The target was a DUF1801 domain-containing protein from a Chloroflexota bacterium. Its site spanned several strands, the neighbouring helices and loops, and the C-terminal tail. The binder was an antibody Fv, numbered sequentially along each chain. All structures and outcomes were computed, not measured.

Target: MDAEVDRLLIRHTPIVREIAARVRRLILEAMPGAVEQVDPPDGLIAYGTGPRLGEQVLAIAPHANHVNLQFADGVDLADPAGLLEGTGKRVRHVKSRTLEDAERPALGELIAQAVARRRTPGKGTAGNPSRRT

Starting Fv: VH: QVQLLQGGAGLLKPSETLSLTCAVYGGSLSFYILSWIRQPPGKGLEWIGEIYDGGNTNYNPSLESRISISVDTSKNQVFLRVRFVTAADTAVYFCSGGNFWWEEYLGLAIWGQGTMVTVSS VL: DIVMTQSPLSLPVTPGEPASISCRSSQSVQSSEGNNFLVWYLQKPGQAPHLLIYLASNRASGVPGRFSGSGSGTDFTLKISRVEVEDVGVYYCMQNFDDHFTFGQGTKLEIK

Computed backbone of the complex, before any changes:
Amino acid sequence: MDAEVDRLLIRHTPIVREIAARVRRLILEAMPGAVEQVDPPDGLIAYGTGPRLGEQVLAIAPHANHVNLQFADGVDLADPAGLLEGTGKRVRHVKSRTLEDAERPALGELIAQAVARRRTPGKGTAGNPSRRT
Amino acid sequence: QVQLLQGGAGLLKPSETLSLTCAVYGGSLSFYILSWIRQPPGKGLEWIGEIYDGGNTNYNPSLESRISISVDTSKNQVFLRVRFVTAADTAVYFCSGGNFWWEEYLGLAIWGQGTMVTVSS
Amino acid sequence: DIVMTQSPLSLPVTPGEPASISCRSSQSVQSSEGNNFLVWYLQKPGQAPHLLIYLASNRASGVPGRFSGSGSGTDFTLKISRVEVEDVGVYYCMQNFDDHFTFGQGTKLEIK
Repeated sequence: MDAEVDRLLIRHTPIVREIAARVRRLILEAMPGAVEQVDPPDGLIAYGTGPRLGEQVLAIAPHANHVNLQFADGVDLADPAGLLEGTGKRVRHVKSRTLEDAERPALGELIAQAVARRRTPGKGTAGNPSRRT
Repeated sequence: QVQLLQGGAGLLKPSETLSLTCAVYGGSLSFYILSWIRQPPGKGLEWIGEIYDGGNTNYNPSLESRISISVDTSKNQVFLRVRFVTAADTAVYFCSGGNFWWEEYLGLAIWGQGTMVTVSS
Repeated sequence: DIVMTQSPLSLPVTPGEPASISCRSSQSVQSSEGNNFLVWYLQKPGQAPHLLIYLASNRASGVPGRFSGSGSGTDFTLKISRVEVEDVGVYYCMQNFDDHFTFGQGTKLEIK
């Protein structure tokens, strides 16, 4: 595990760390060559096709008792299992409270959709979608 | 936590260019959308514009012809320039912003300390 | 631009009493999903503004429980259930629905 990722995750309980590590593996398997960026102050690990905001696709947000997987353009994803939550203009998240939650096939399907939409560097809608031209 | 520290010139003559800096400490610009806001003495807040995605900008239309906001990602800094200043540009200038992943929920969550700018008459 | 109108502009209050500040937008700041993109700030004397309430009704971290926000669409209210001396300052609403954020005129809360 990357040293920056480990430093972020050590702040959290063992179960939260385990869930976050499982979600991280899912992302890296779905997005070969992902650019991983840690944001320690806001407790985030972002994943994208490059380092810019517009290239970010997903972010892991560990909390006290669960892990959220943030989807930059969550409003655009098909969600037949009803996993997406959130009130933002575009960002949605999926909450995982257990390791079993992180292993739901429907979560893997949302990750795959998000990655498929973001194959081209620099052309995503993740930065500030209302301001894209 | 993330802090915004401001710098730049405080006293200008009419027609000069205002130049201000905002440095991000404890976090990365790659996660933030940063704005400039100004407040004339005894008056309310006016949003000037924002910068995101390493260089994309969105400006208040009333000021757009005179302003530019830029970023130096290697220094983790954002800049405001206001050309052709007049006494009407006298104000405290704030940089402010939010993390992209939370900005839709929180608005302008972090603020710099403010820089008083006076344009002599 | 979405014009934000606050009332009252000046609000003298006795400590321990409630206070209420109104904010009205010139057009809806509510998303199709029902979320209200309306923020409240407090600017204490000599300080930068700080976040009180986001999404019309959610308290920011560290904000005392005496602060509450409510409303939808175009009409919003900030309430302080029991004003304390430390609450003096100027309260601003802001919409973050549109690309160009706009603030209300401010409401100066003072101890009378």

Each candidate was compared with the reference, the best design up to that point.

## Candidate 1

Heavy-chain G27S replaced a glycine that grazed target D39 and P41. The score was essentially unchanged. Serine hydrogen-bonded to D39, but CDR-H3 lost packing against target T87 and G88, perhaps cancelling the gain. The swap was dropped.

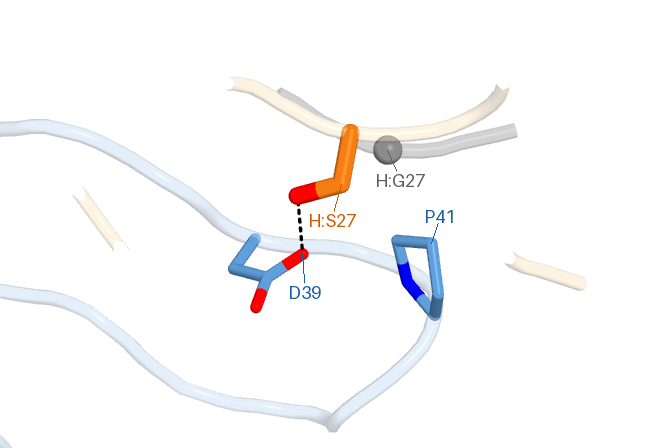
Heavy-chain G27S near target D39 and P41, with the old side chain gray, the new one orange and target residues blue. In every panel, a dashed line is a polar contact in that particular model; the discussion ignores those that don't recur across predictions.

## Candidate 2

Heavy-chain Y52H/F100G changed a tyrosine resting on target N128 and a phenylalanine against L53, A72, V91 and P129. The pair ranked far worse. No reliable binding mode emerged. Glycine may have left a gap and loosened CDR-H3, although the two effects could not be separated.

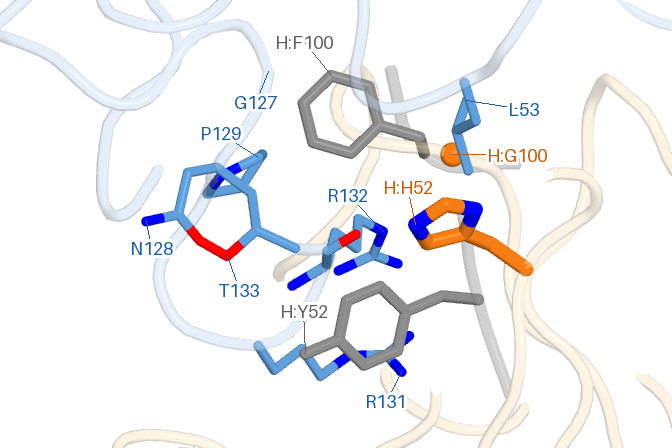
Heavy-chain Y52H/F100G with target L53, N128 and P129.

## Candidate 3

Heavy-chain W101N accompanied light-chain E33L. The tryptophan had contacted target L44, L58, A59 and Q70 through A72 and hydrogen-bonded to Q56; the glutamate had paired with R92. This was a much poorer predicted binder, whose placement remained uncertain. Asparagine probably could not fill the tryptophan's space, and leucine cannot form a salt bridge.

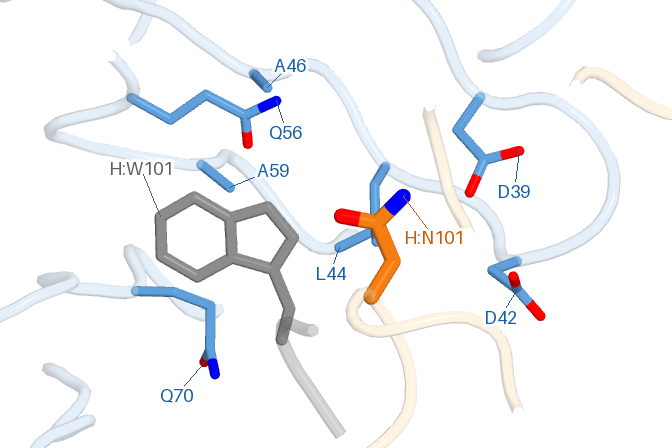
Heavy-chain W101N, overlaid on the reference, near target L44, Q56, A59 and Q70.

## Candidate 4

Heavy-chain S30A/Y32P/Y52H/N58K altered residues that, respectively, hydrogen-bonded to target Q37 and Q56, hydrogen-bonded to D42, rested on N128 and brushed R131. The candidate came out far behind in the prediction, with no dependable docking. Losing two hydroxyls or distorting CDR-H1 with proline could have contributed.

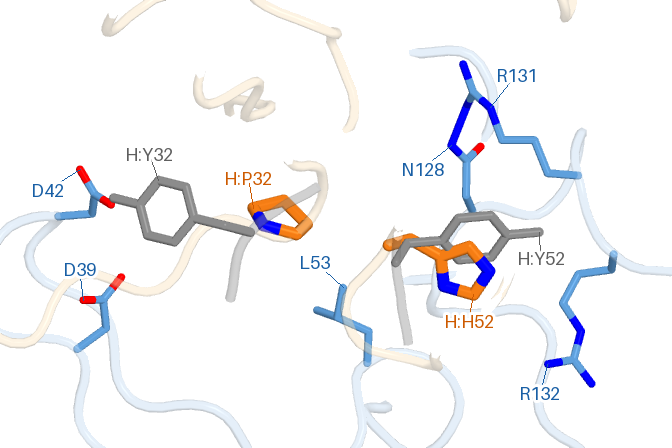
Heavy-chain Y32P/Y52H, overlaid on the reference, near target D42 and N128.

## Candidate 5

Heavy-chain Y105N joined light-chain N96T. The tyrosine had lain against target T87 and G88, while the asparagine's backbone hydrogen-bonded to K89. Superior by the score, this candidate became the reference.

The new heavy-chain asparagine hydrogen-bonded to T87 and the G88 backbone, and threonine preserved the K89 bond, although heavy-chain S30 lost its bond to Q37. A small polar group may have suited this loop's exposed backbone, but neither swap was tested alone.

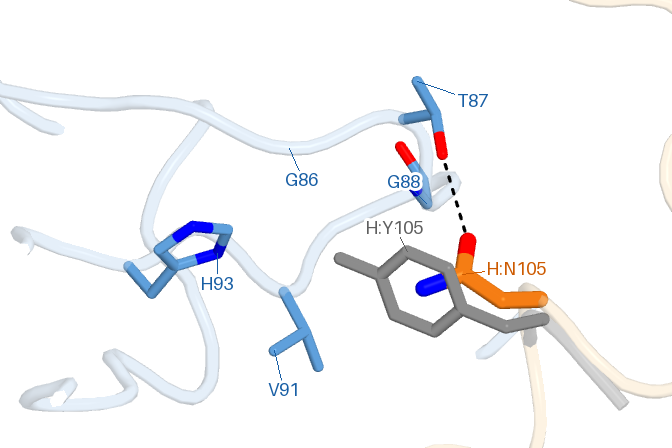
Heavy-chain Y105N beside target T87 and G88.

## Candidate 6

Heavy-chain E50D/D53Q/W101Q came with light-chain F101Y. Both the glutamate and the phenylalanine had touched target R131, the former through a salt bridge. The aspartate had engaged R52 and L53, and the tryptophan had covered the strands. The candidate ranked much worse and could not be placed with confidence. Removing the tryptophan was again a plausible, though unisolated, cause.

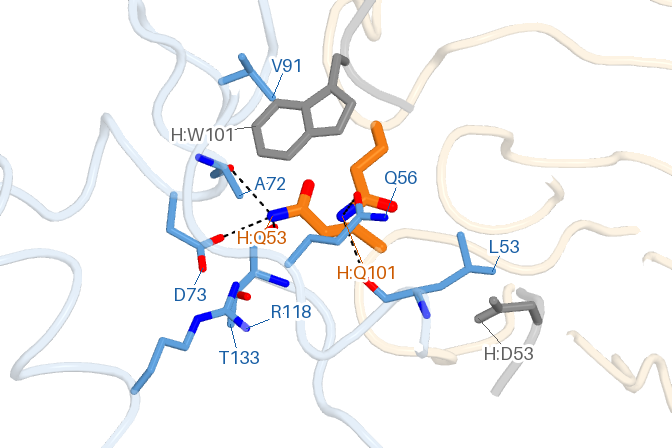
Heavy-chain D53Q/W101Q with target L53, Q56, A72 and V91.

## Candidate 7

Heavy-chain F100R exchanged the ring lying against target L53, A72, V91 and P129. The result was a better predicted binder and the next reference.

Arginine kept the L53 packing and added a hydrogen bond to that residue's backbone, while heavy-chain S30 regained its Q37 bond. The position apparently suited a long side chain with a nonpolar stem and a hydrogen-donating tip.

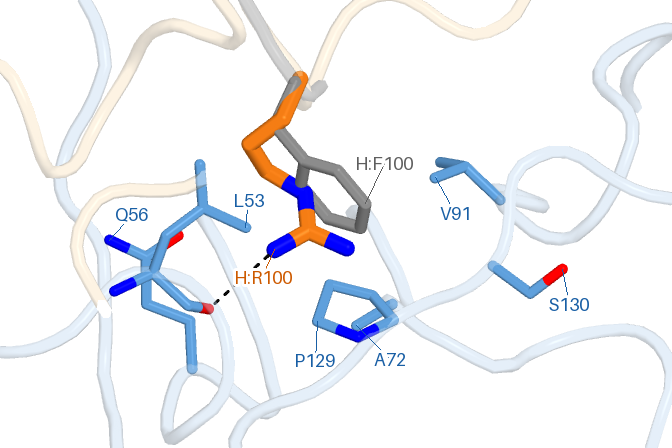
Heavy-chain F100R among target L53, Q56, A72, V91 and P129.

## Candidate 8

Heavy-chain S30T/R100K was combined with light-chain D98Y/F101V. Serine had hydrogen-bonded to target Q37 and Q56, arginine had held L53, aspartate had skimmed K89, and phenylalanine had met R131. The combination was markedly inferior by the score.

Lysine reproduced arginine's contacts, but threonine lost both hydrogen bonds and neither new light-chain residue made lasting contact. CDR-H2 also released target N128 and P129. These losses seemed likelier causes than the lysine.

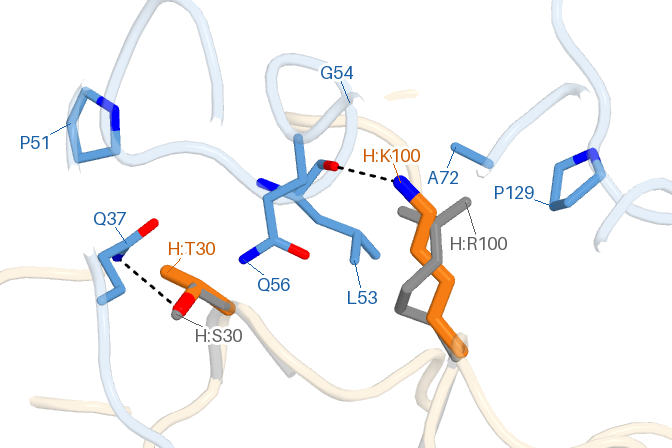
Heavy-chain S30T/R100K near target Q37, L53 and Q56.

## Candidate 9

Heavy-chain D53V/N56K replaced an aspartate against target R52 and L53 and an asparagine hydrogen-bonded to N128. The prediction put it behind the reference.

Valine still touched R52 and made backbone bonds to L53 and G54, but lysine found no stable partner, and heavy-chain Y52 let go of P129. Added positive charge may have been unwelcome near the target's arginines.

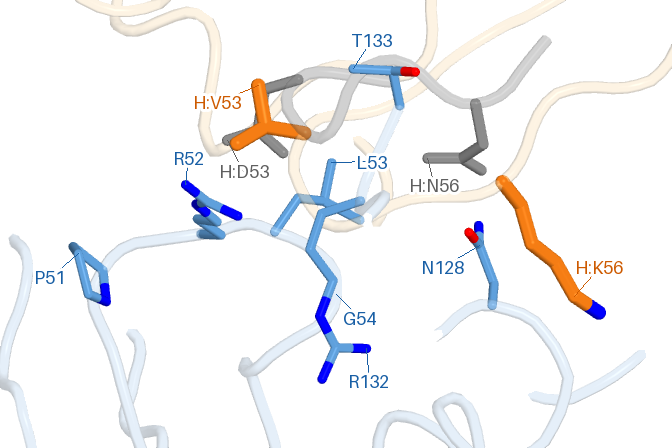
Heavy-chain D53V/N56K with target R52, L53, G54 and N128.

## Candidate 10

Heavy-chain E50W/N99K was paired with light-chain F37W/F97Q. Originally, these residues had respectively formed a salt bridge with target R131, hydrogen-bonded to D39 and D42, lain against G88, K89 and T133, and bonded to K89 through backbone. The candidate ranked far worse.

The light chain kept its K89 contacts, and the new lysine paired with D42. However, the R131 salt bridge, the D39 bond and heavy-chain Y32's bond to D42 disappeared, suggesting that one new ion pair could not replace the polar network.

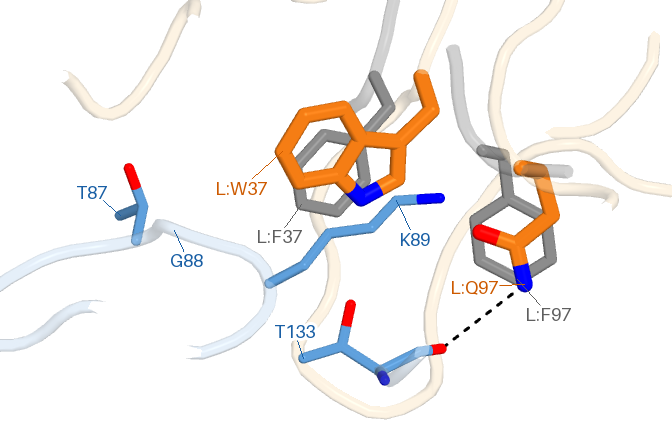
Light-chain F37W/F97Q beside target G88, K89 and T133.

## Candidate 11

Heavy-chain S30L replaced the serine hydrogen-bonded to target Q37 and Q56. This single swap gave a much poorer predicted binder.

Leucine made only glancing contacts, and although new bonds appeared elsewhere, the heavy chain lost hold of target L44, N128 and P129. Bulk at this polar spot probably displaced the loops, consistent with threonine's earlier loss of the same hydrogen bonds.

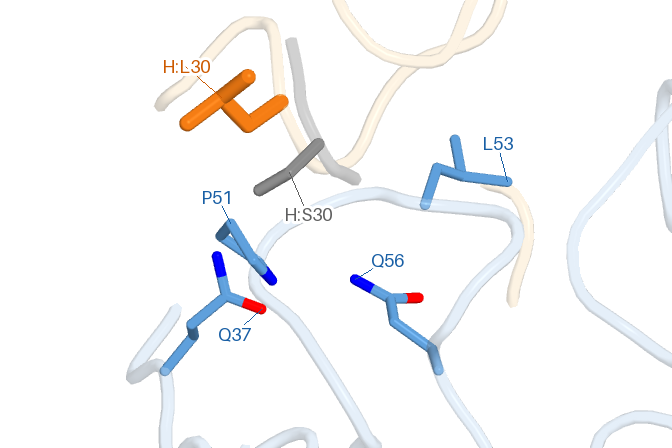
Heavy-chain S30L near target Q37, L53 and Q56.

## Candidate 12

Heavy-chain I33W enlarged a residue touching target R131. It was inferior by the score.

Tryptophan additionally reached L53 and S130, and heavy-chain E103 gained bonds to the target backbone from K89 to V91. Yet heavy-chain Y52 lost its P129 bond, and D53 lost contacts with target R52 and L53. The ring may have crowded CDR-H2.

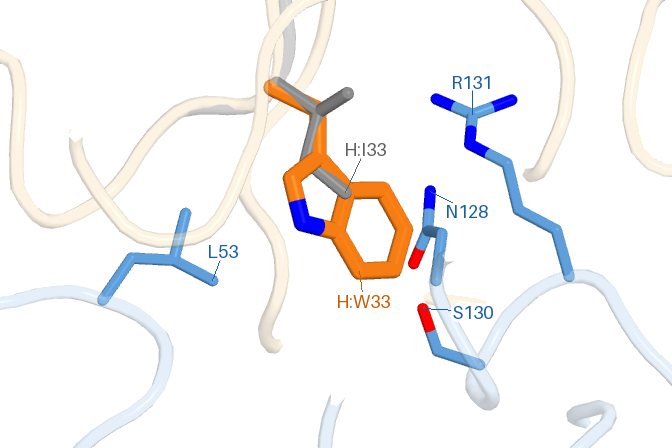
Heavy-chain I33W among target L53, S130 and R131.

## Candidate 13

Heavy-chain G26E and light-chain T96S changed a glycine at the fringe of target P41 and a threonine whose backbone bonded to K89. The candidate ranked level with the reference and was set aside. Both contacts persisted, as might be expected when one was marginal and the other used no side chain.

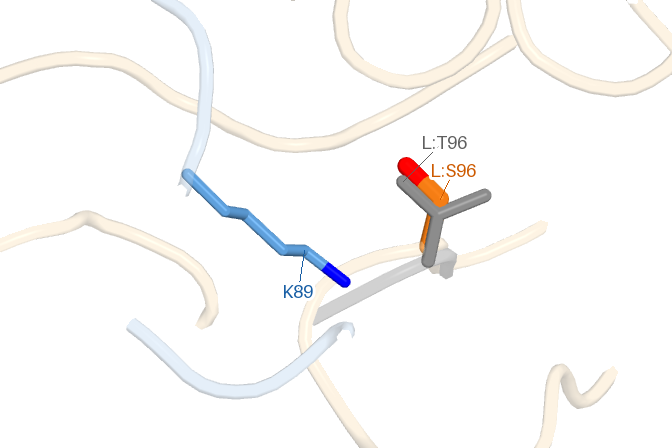
Light-chain T96S beside target K89.

## Candidate 14

Heavy-chain Y52D/N105S/A109P came with light-chain S31N. Tyrosine had packed against and hydrogen-bonded to target P129, asparagine by now only brushed G88, and the other two had no persistent contact. The candidate came out ahead in the prediction and became the reference.

Aspartate settled against L53, while the other new residues stayed off the target. Heavy-chain W101 gained packing with V91, and L106 with K89, though F31 lost L44. Charge complementarity or a reshaped CDR-H3 might have helped, but no single swap could be credited.

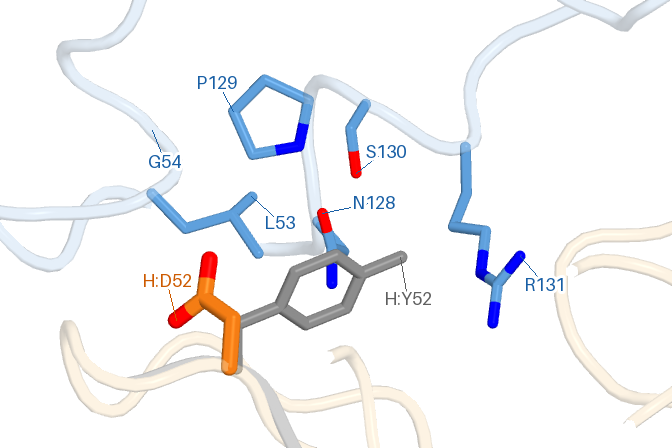
Heavy-chain Y52D near target L53, P129 and R131.

## Candidate 15

Heavy-chain L106I accompanied light-chain N35Y. Leucine had touched target K89 and R131, and asparagine had packed against T87 and bonded to its backbone. Predicted binding was about the same, so neither swap was kept. The K89 and T87 packing survived, but the R131 contact, the hydrogen bond and light-chain F37's contact with G88 were lost. The contacts did not explain why this cost so little.

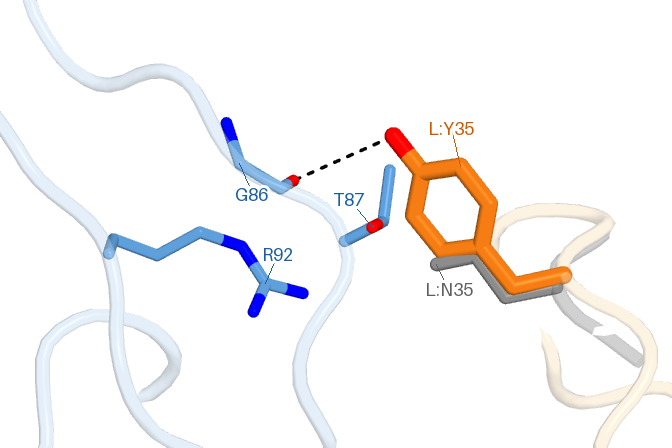
Light-chain N35Y near target G86, T87 and R92.

## The final design and the target's preferences

Candidate 14 was the best overall, a far better predicted binder than the start, with a confidently modelled interface. It carried heavy-chain Y52D/F100R/Y105S/A109P and light-chain S31N/N96T.

Final Fv: VH: QVQLLQGGAGLLKPSETLSLTCAVYGGSLSFYILSWIRQPPGKGLEWIGEIDDGGNTNYNPSLESRISISVDTSKNQVFLRVRFVTAADTAVYFCSGGNRWWEESLGLPIWGQGTMVTVSS VL: DIVMTQSPLSLPVTPGEPASISCRSSQSVQNSEGNNFLVWYLQKPGQAPHLLIYLASNRASGVPGRFSGSGSGTDFTLKISRVEVEDVGVYYCMQTFDDHFTFGQGTKLEIK

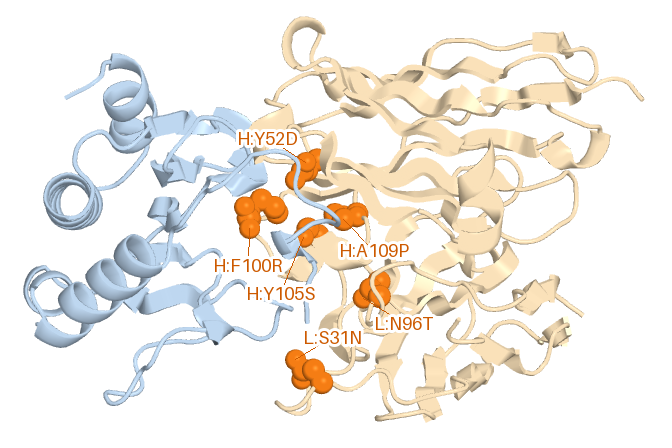
The final complex, with target pale blue, binder pale orange and side chains differing from the start as orange spheres.

The predictions favored a CDR-H3 with heavy-chain W101 spread across the target's strands, W102 beside it and R100 hydrogen-bonding to the L53 backbone. Around this core, the heavy chain retained a small serine at 30, aromatic F31 against the Q37 strand, and polar Y32 and N99 facing target D42. Acidic heavy-chain E50 and light-chain E33 met target R131 and R92, although neither was tested alone. Light-chain 96 to 98 held target K89 through backbone, which left some freedom in side chains.

The clearest things to avoid were bulky replacements at heavy-chain 30 and 33. Shrinking heavy-chain W101, placing glycine at 100 or removing the salt bridges also accompanied large predicted losses, though always alongside other swaps.